Substitutions in a nanobody against a fish CARD domain-containing protein

The target was a CARD domain-containing protein from Cypriniformes, the order of fish that includes carp, and the sequence used may represent just one domain of it.

Target sequence: ATVSLFTGAEFVEKHRTELISRVSLVEPIADDMKPLIGEEKYQMILNSGTRQAQMRALLDFLTTSKLKENLYQSLVKHERFLVEDLEDSE

Starting nanobody: EVQLVESGGGLVQPGGSLRLSCAASGFKKHMGTMSWVRQAPGKGLEWVAVIGSSGKLTDYVDSVKGRFTISRDNAKKSLYLQMNSLRAEDTAVYYCARIKYYIGGYSPDNIDVRGQGTLVTVSS

In silico complex, binder last:
């Protein structure tokens, strides 16, 4: 296998703890995910108290690999330095 | 213990150049995303430049784009800032920093580890 065979869903699953602790731009990421998770879950995320709690809530709503893949694409857009750090630390 | 030590500051005329260096020690894993920040006299901290862990991703505050270049040498655990076409408003203490996460416009709570700083004075 090559690096091109890893999916963004696998990245999200592997790095859950780091994503919770280190993502800073939760609102723009939640904005990207809103069409996929719906308004009610979007508001639940934004109404969580800390950015860690917001990210935890977002991740808890991602029940499919397709949703996780969409999160990965949003992370590449908004948190490109974090994504690079996590991929490089492997 | 983790340490960052800046060097290369000094007095320079407007239009001049300086190269700042930052030596890192005590990191148990790679240094991750690194940044230069500065503090002008009487002002708060201002983010200047950021570089990703591989050195391929960089970004700069608008006021220094085209004049400053951030780089790193991971084998030497070193970070650099090449400053060209210096202006009086670039006068500041410059700090090398590891940051927790990238955001535009920084507060001190984003900085994980910071050095002691090196003074750059741009004056005719």

The site was largely helical and included target residues R22 to L25, R51, and much of the stretch from H78 to S89, where aromatic F81 lies among several acidic side chains. Numbering is sequential along each chain and follows no antibody scheme. All structures and outcomes here were predicted by computer, and none was measured. Each variant was made from the best design so far, called the parent, and compared with it.

The first variant combined T58->Q in the nanobody's CDR2 with Y102->F in CDR3, and predicted affinity fell. In the parent, Y102 rested against target F81, while T58 only grazed target R80 and F81. The variant could not be placed reliably on the target, so the effect of removing the tyrosine hydroxyl could not be separated from that of lengthening residue 58.

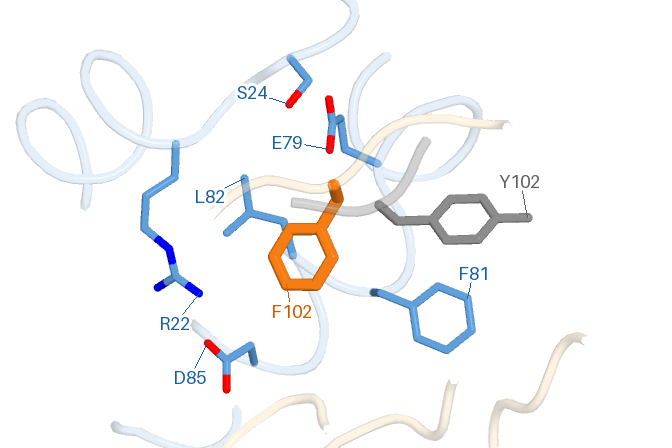
Y102->F is shown near target E79, F81 and L82, with the old side chain gray, the new one orange and target residues blue. Each close-up shows one of several predicted models, with close polar atoms joined by dashes; the discussion ignores those that don't recur across predictions.

G52->H, alone in CDR2, underperformed in silico. The glycine had lain at the edge of contact with target F81 and E84, and no dependable binding arrangement emerged with histidine. A ring may not fit where there had been no side chain.

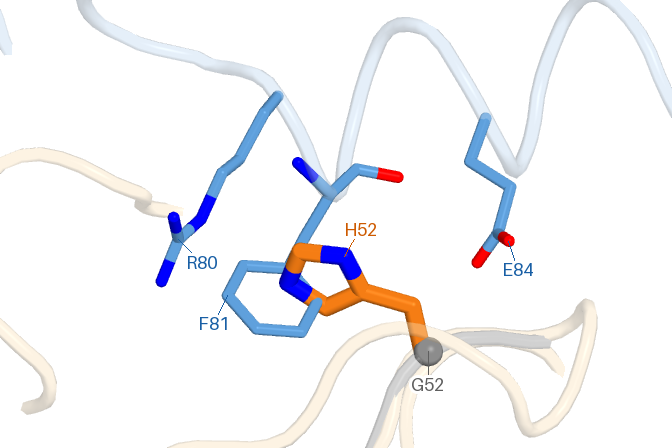
G52->H is laid onto the parent's pose beside target R80, F81 and E84.

With T33->N in CDR1 and G52->Y and L57->K in CDR2, predicted affinity dropped. T33 had touched target F81 and hydrogen-bonded to target D85, and L57 had lain against target R80, F81 and E84. The new complex was uncertain. Crowding at position 52 was again plausible, as was a cost for replacing a nonpolar leucine with a charge.

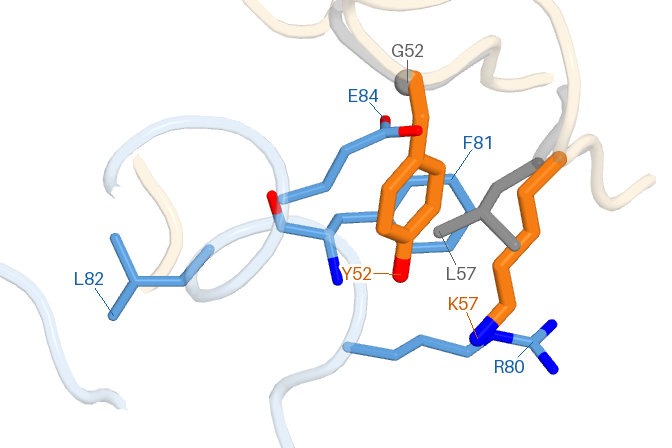
L57->K and G52->Y are laid onto the parent's pose near target R80, F81, L82 and E84.

The next variant carried H30->K and T33->I in CDR1 and K56->R in CDR2, and predicted affinity rose sharply. H30 had leaned on target S89, whereas K30 formed a salt bridge with target D85 and hydrogen-bonded to its backbone. I33 gave up threonine's hydrogen bond and packed against target F81 and D85. R56, like the lysine before it, only brushed target E84, and binder S54 gained a backbone hydrogen bond to that glutamate. A positive charge beside the aspartate and more hydrocarbon beside the phenyl ring probably helped, though no substitution was isolated. All three were carried forward in the new parent.

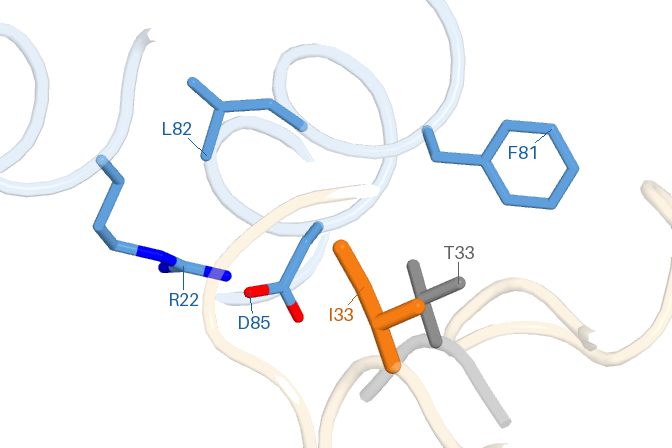
T33->I is shown with target R22, F81, L82 and D85.

I33->V, joined by K100->R and D109->Q in CDR3, lowered predicted affinity. Valine kept isoleucine's partners. R100 retained a backbone hydrogen bond to target R22, packed against it and added a hydrogen bond to target S21, but Q109 lost the salt bridge to target R51. The added contacts evidently did not compensate, and the cost could have come from any of the substitutions.

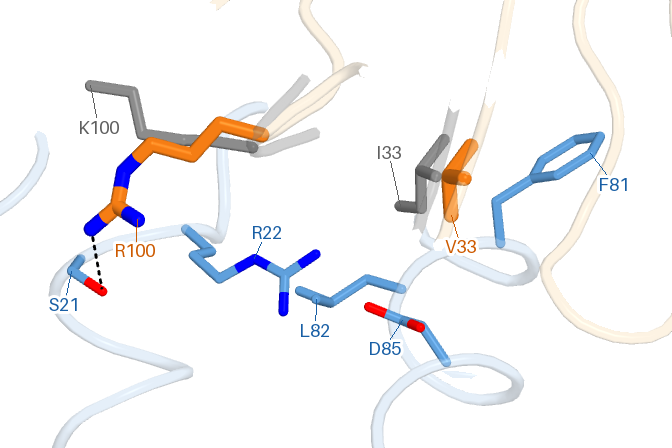
I33->V and K100->R are shown with target S21, R22, F81 and D85.

A variant with K30->R, Y102->R and D109->E underperformed the parent in silico. R30 preserved the bonds to target D85 and also reached target D88 and S89. R102 traded packing on target F81 for a hydrogen bond to the backbone of target H78, E109 lost hold of target R51, and binder Y101 came away from target S24. Removing an aromatic neighbour of the target's phenylalanine was one likely cost.

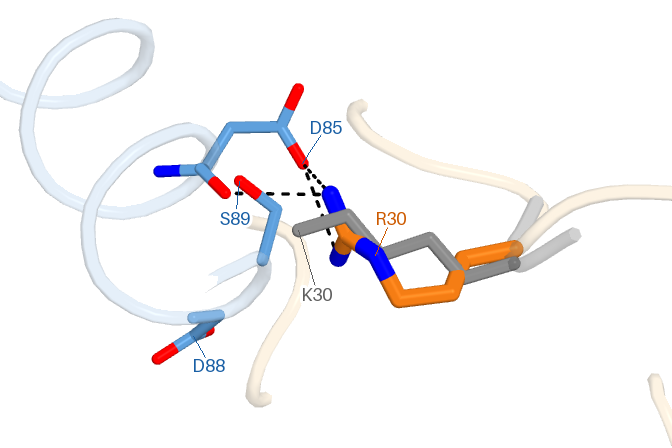
K30->R is shown beside target D85, D88 and S89.

After R56->G and D59->L in CDR2, predicted affinity fell. Position 56 made only glancing contact with target E84 both before and after, as did position 59 with target F81. The contacts did not explain the result.

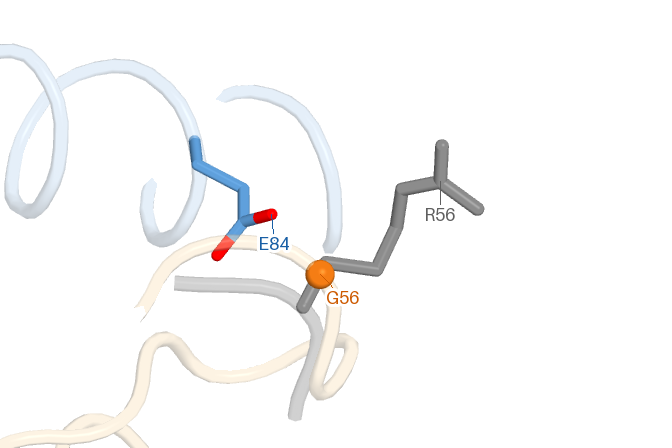
R56->G is shown next to target E84.

D109->E by itself left predicted affinity about level, and the parent was kept. The longer acid made no stable contact, where aspartate had paired with target R51. That salt bridge therefore seemed to contribute little, suggesting that the earlier variants changed at position 109 had suffered mainly from their other substitutions.

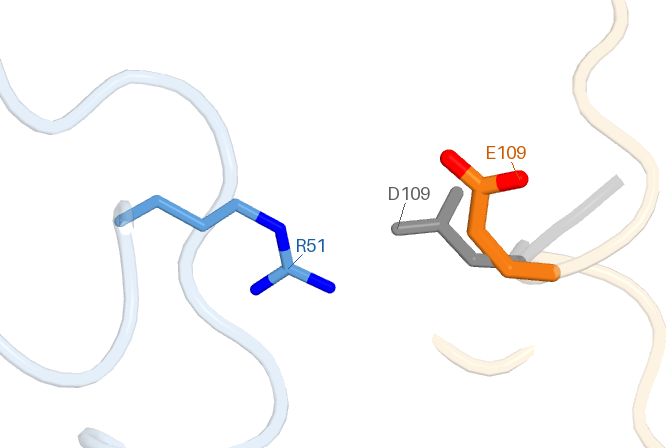
D109->E is shown with target R51.

Pairing K30->M with I33->V in CDR1 made predicted affinity fall steeply, and no trustworthy complex was obtained. Methionine has much of lysine's length but no charge to offer target D85. Since V33 had kept its contacts in an earlier variant, the missing lysine was the stronger suspect.

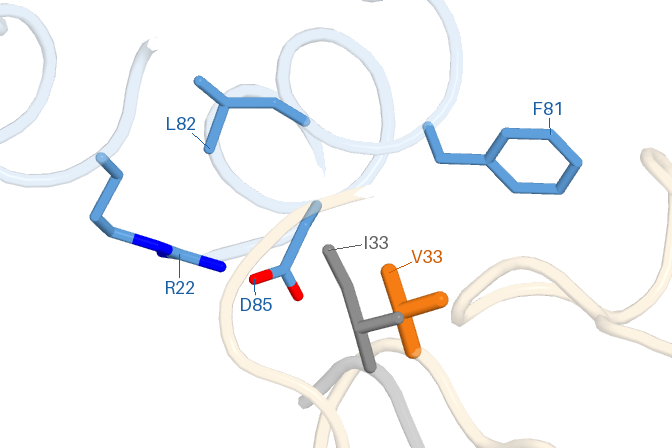
I33->V is shown among target R22, F81, L82 and D85.

S54->R and R56->Y in CDR2, together with Y102->W, underperformed in silico. R54 kept the backbone hydrogen bond to target E84 and lay along target E84 and D88, but the serine's side-chain hydrogen bond was gone. Y56 had no lasting contact, while W102 still met target F81. A small hydroxyl may suit position 54 better than a long cation, even beside acids, although the other substitutions could share the blame.

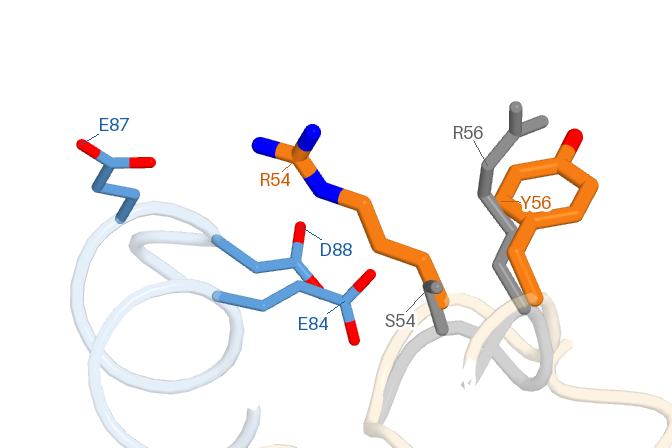
S54->R and R56->Y are shown near target E84, E87 and D88.

The single CDR1 substitution G32->K brought a large fall in predicted affinity. Glycine had scarcely reached target D85, and the new lysine packed against it and formed a salt bridge. However, binder K30 lost its salt bridge and hydrogen bond to that same aspartate, and binder Y101 lost its packing on target R22. The lysines apparently competed for one partner, so that an attractive new contact displaced a more useful one.

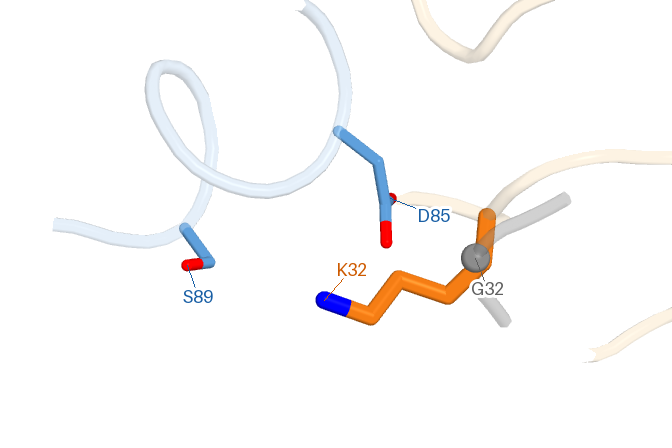
G32->K is shown with target D85 and S89.

K30->H, T58->W and K100->E, one in each CDR, underperformed badly in silico. The variant had no reliable placement from which to read contacts. Histidine, shorter and mostly neutral, would be a poor replacement in the salt bridge to target D85, and E100 made the binder more negative against an acid-rich site. Tryptophan also added bulk where threonine had just skimmed target F81.

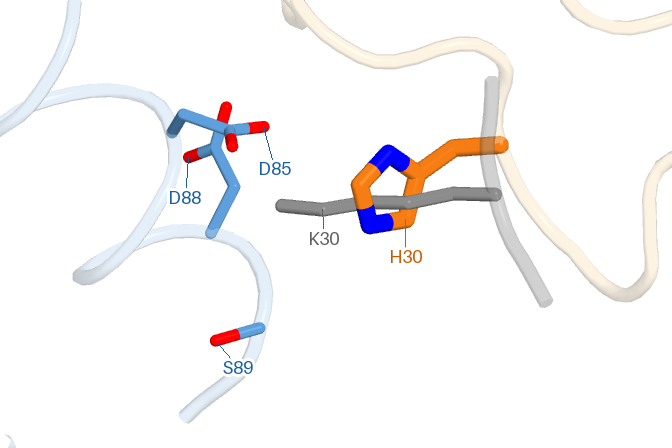
K30->H is shown near target D85, D88 and S89.

Another variant restored the starting residues through K30->H and I33->T and added I103->D in CDR3. Predicted affinity fell a long way. H30 hydrogen-bonded to target D85 without a salt bridge, and T33 packed only on target F81. CDR2 loosened too, as S53 lost its packing on target D85 and S54 its backbone hydrogen bond to target E84. D103 remained marginal, near target S24 and L25. The result supported the value of K30 and I33, though the added acid may also have hurt.

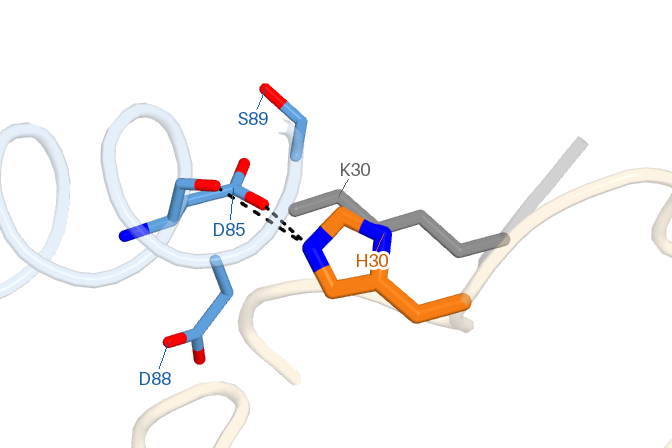
K30->H is drawn with target D85, D88 and S89.

S53->N in CDR2 reduced predicted affinity. Serine had made a backbone hydrogen bond to target E84 and fitted against target D85, whereas asparagine made only faint contact. Neighbouring S54 lost its own backbone bond to target E84. This turn probably needed a small residue to sit close to the helix.

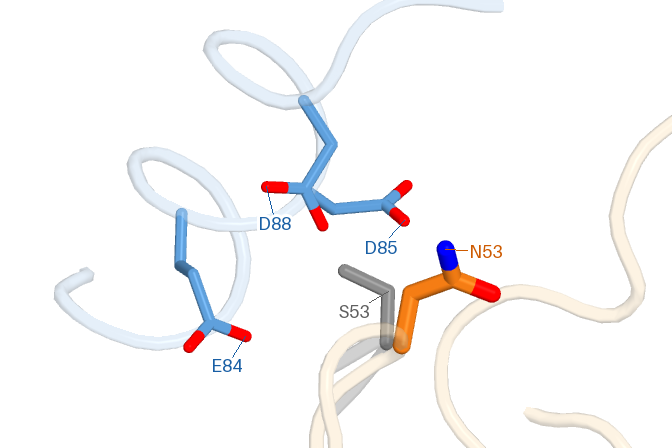
S53->N is shown beside target E84, D85 and D88.

Y101->N in CDR3 outperformed the parent in silico. Tyrosine had rested on target R22, S24 and R51. Asparagine instead hydrogen-bonded to the backbone of target R22 and to target S24 and E79, while binder K30 gained contact with target D88. A compact amide, able to donate and accept hydrogen bonds, seemed to match this polar patch better than a large ring. This variant became the parent.

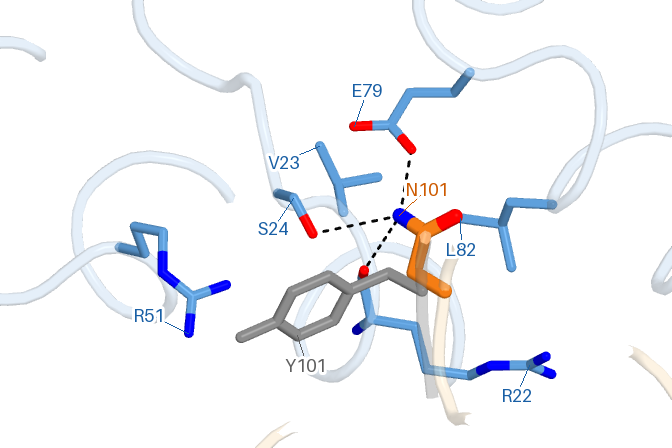
Y101->N is shown among target R22, S24, R51 and E79.

With K100->H and G104->P, both in CDR3, predicted affinity rose. H100 kept the backbone hydrogen bond to target R22, and P104 lightly touched target F81, where glycine had made no consistent contact. Binder I103 now packed against target L25 and E79, although K30 lost a salt bridge with target D88. Proline may have stiffened the loop in a useful shape, but its effect was not separated from the histidine's. Both were carried forward.

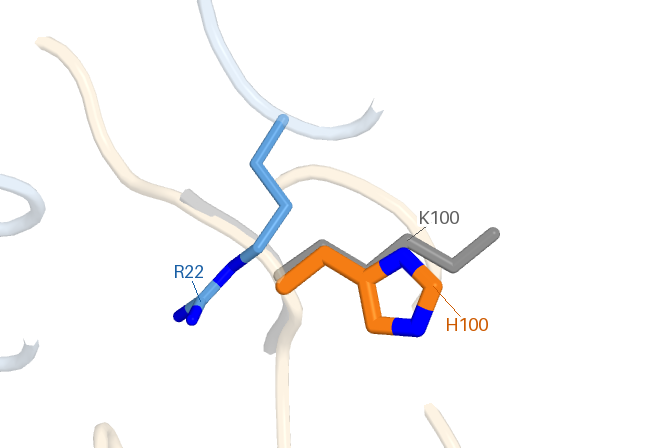
K100->H is shown next to target R22.

The reversion N101->Y sent predicted affinity sharply down. Tyrosine lay against target S24 and hydrogen-bonded to target R51, but asparagine's bonds to target R22, S24 and E79 disappeared, along with the packing of binder I103 on target E79. As the only substitution, it showed that the preference for asparagine held in the altered loop.

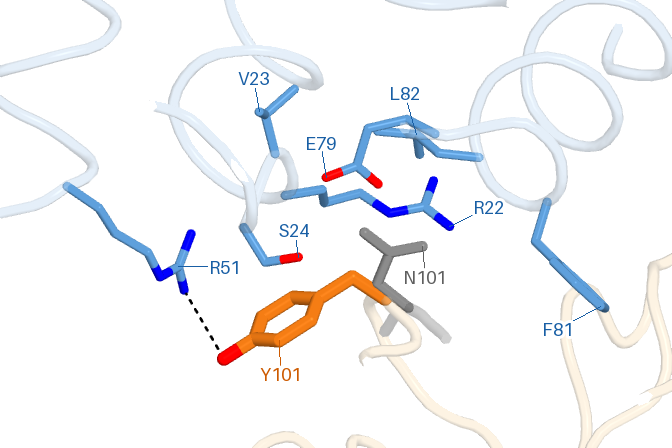
N101->Y is shown with target R22, S24, R51 and E79.

Combining K30->H with N101->Y gave a variant that greatly underperformed in silico. H30 touched target D88 in place of lysine's bonds to target D85, Y101 merely packed on target S24, and binder I103 again parted from target E79. Polar anchors were lost in both CDR1 and CDR3, though the tyrosine alone had already been enough for a large fall.

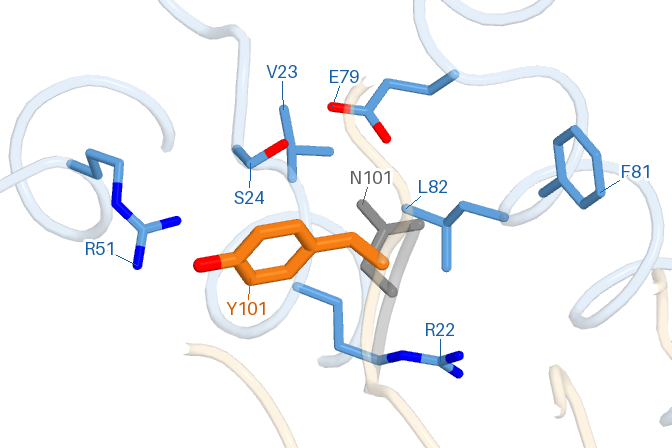
N101->Y is drawn near target R22, S24, E79 and F81.

The best design overall was the parent carrying H30->K, T33->I, K56->R, K100->H, Y101->N and G104->P. It far outperformed the starting nanobody in silico, and its interface was predicted with confidence.

Final sequence: EVQLVESGGGLVQPGGSLRLSCAASGFKKKMGIMSWVRQAPGKGLEWVAVIGSSGRLTDYVDSVKGRFTISRDNAKKSLYLQMNSLRAEDTAVYYCARIHNYIPGYSPDNIDVRGQGTLVTVSS

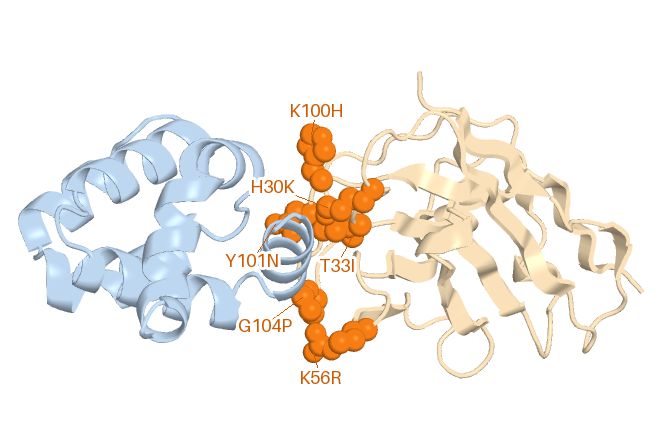
The whole final complex is shown with the target pale blue, the binder pale orange and the side chains that differ from the start as orange spheres.

Against this target, the predictions favored a binder that surrounded target F81 with nonpolar and aromatic side chains, here I33, V50, L57 and Y102. For the neighbouring acids they favored a lysine at binder position 30 to pair with target D85, and small serines at 53 and 54 to hydrogen-bond with target E84, which R56 also engaged by a salt bridge in the final model. At target R22, S24 and E79 they favored a short amide, N101, with I103 packed alongside in a loop containing H100 and P104. The salt bridge from binder position 109 appeared dispensable. The predictions argued against bulk at binder positions 52 and 53, a competing lysine at 32 and tyrosine at 101, and, on the evidence of combined substitutions, against giving up the positive charge at 30.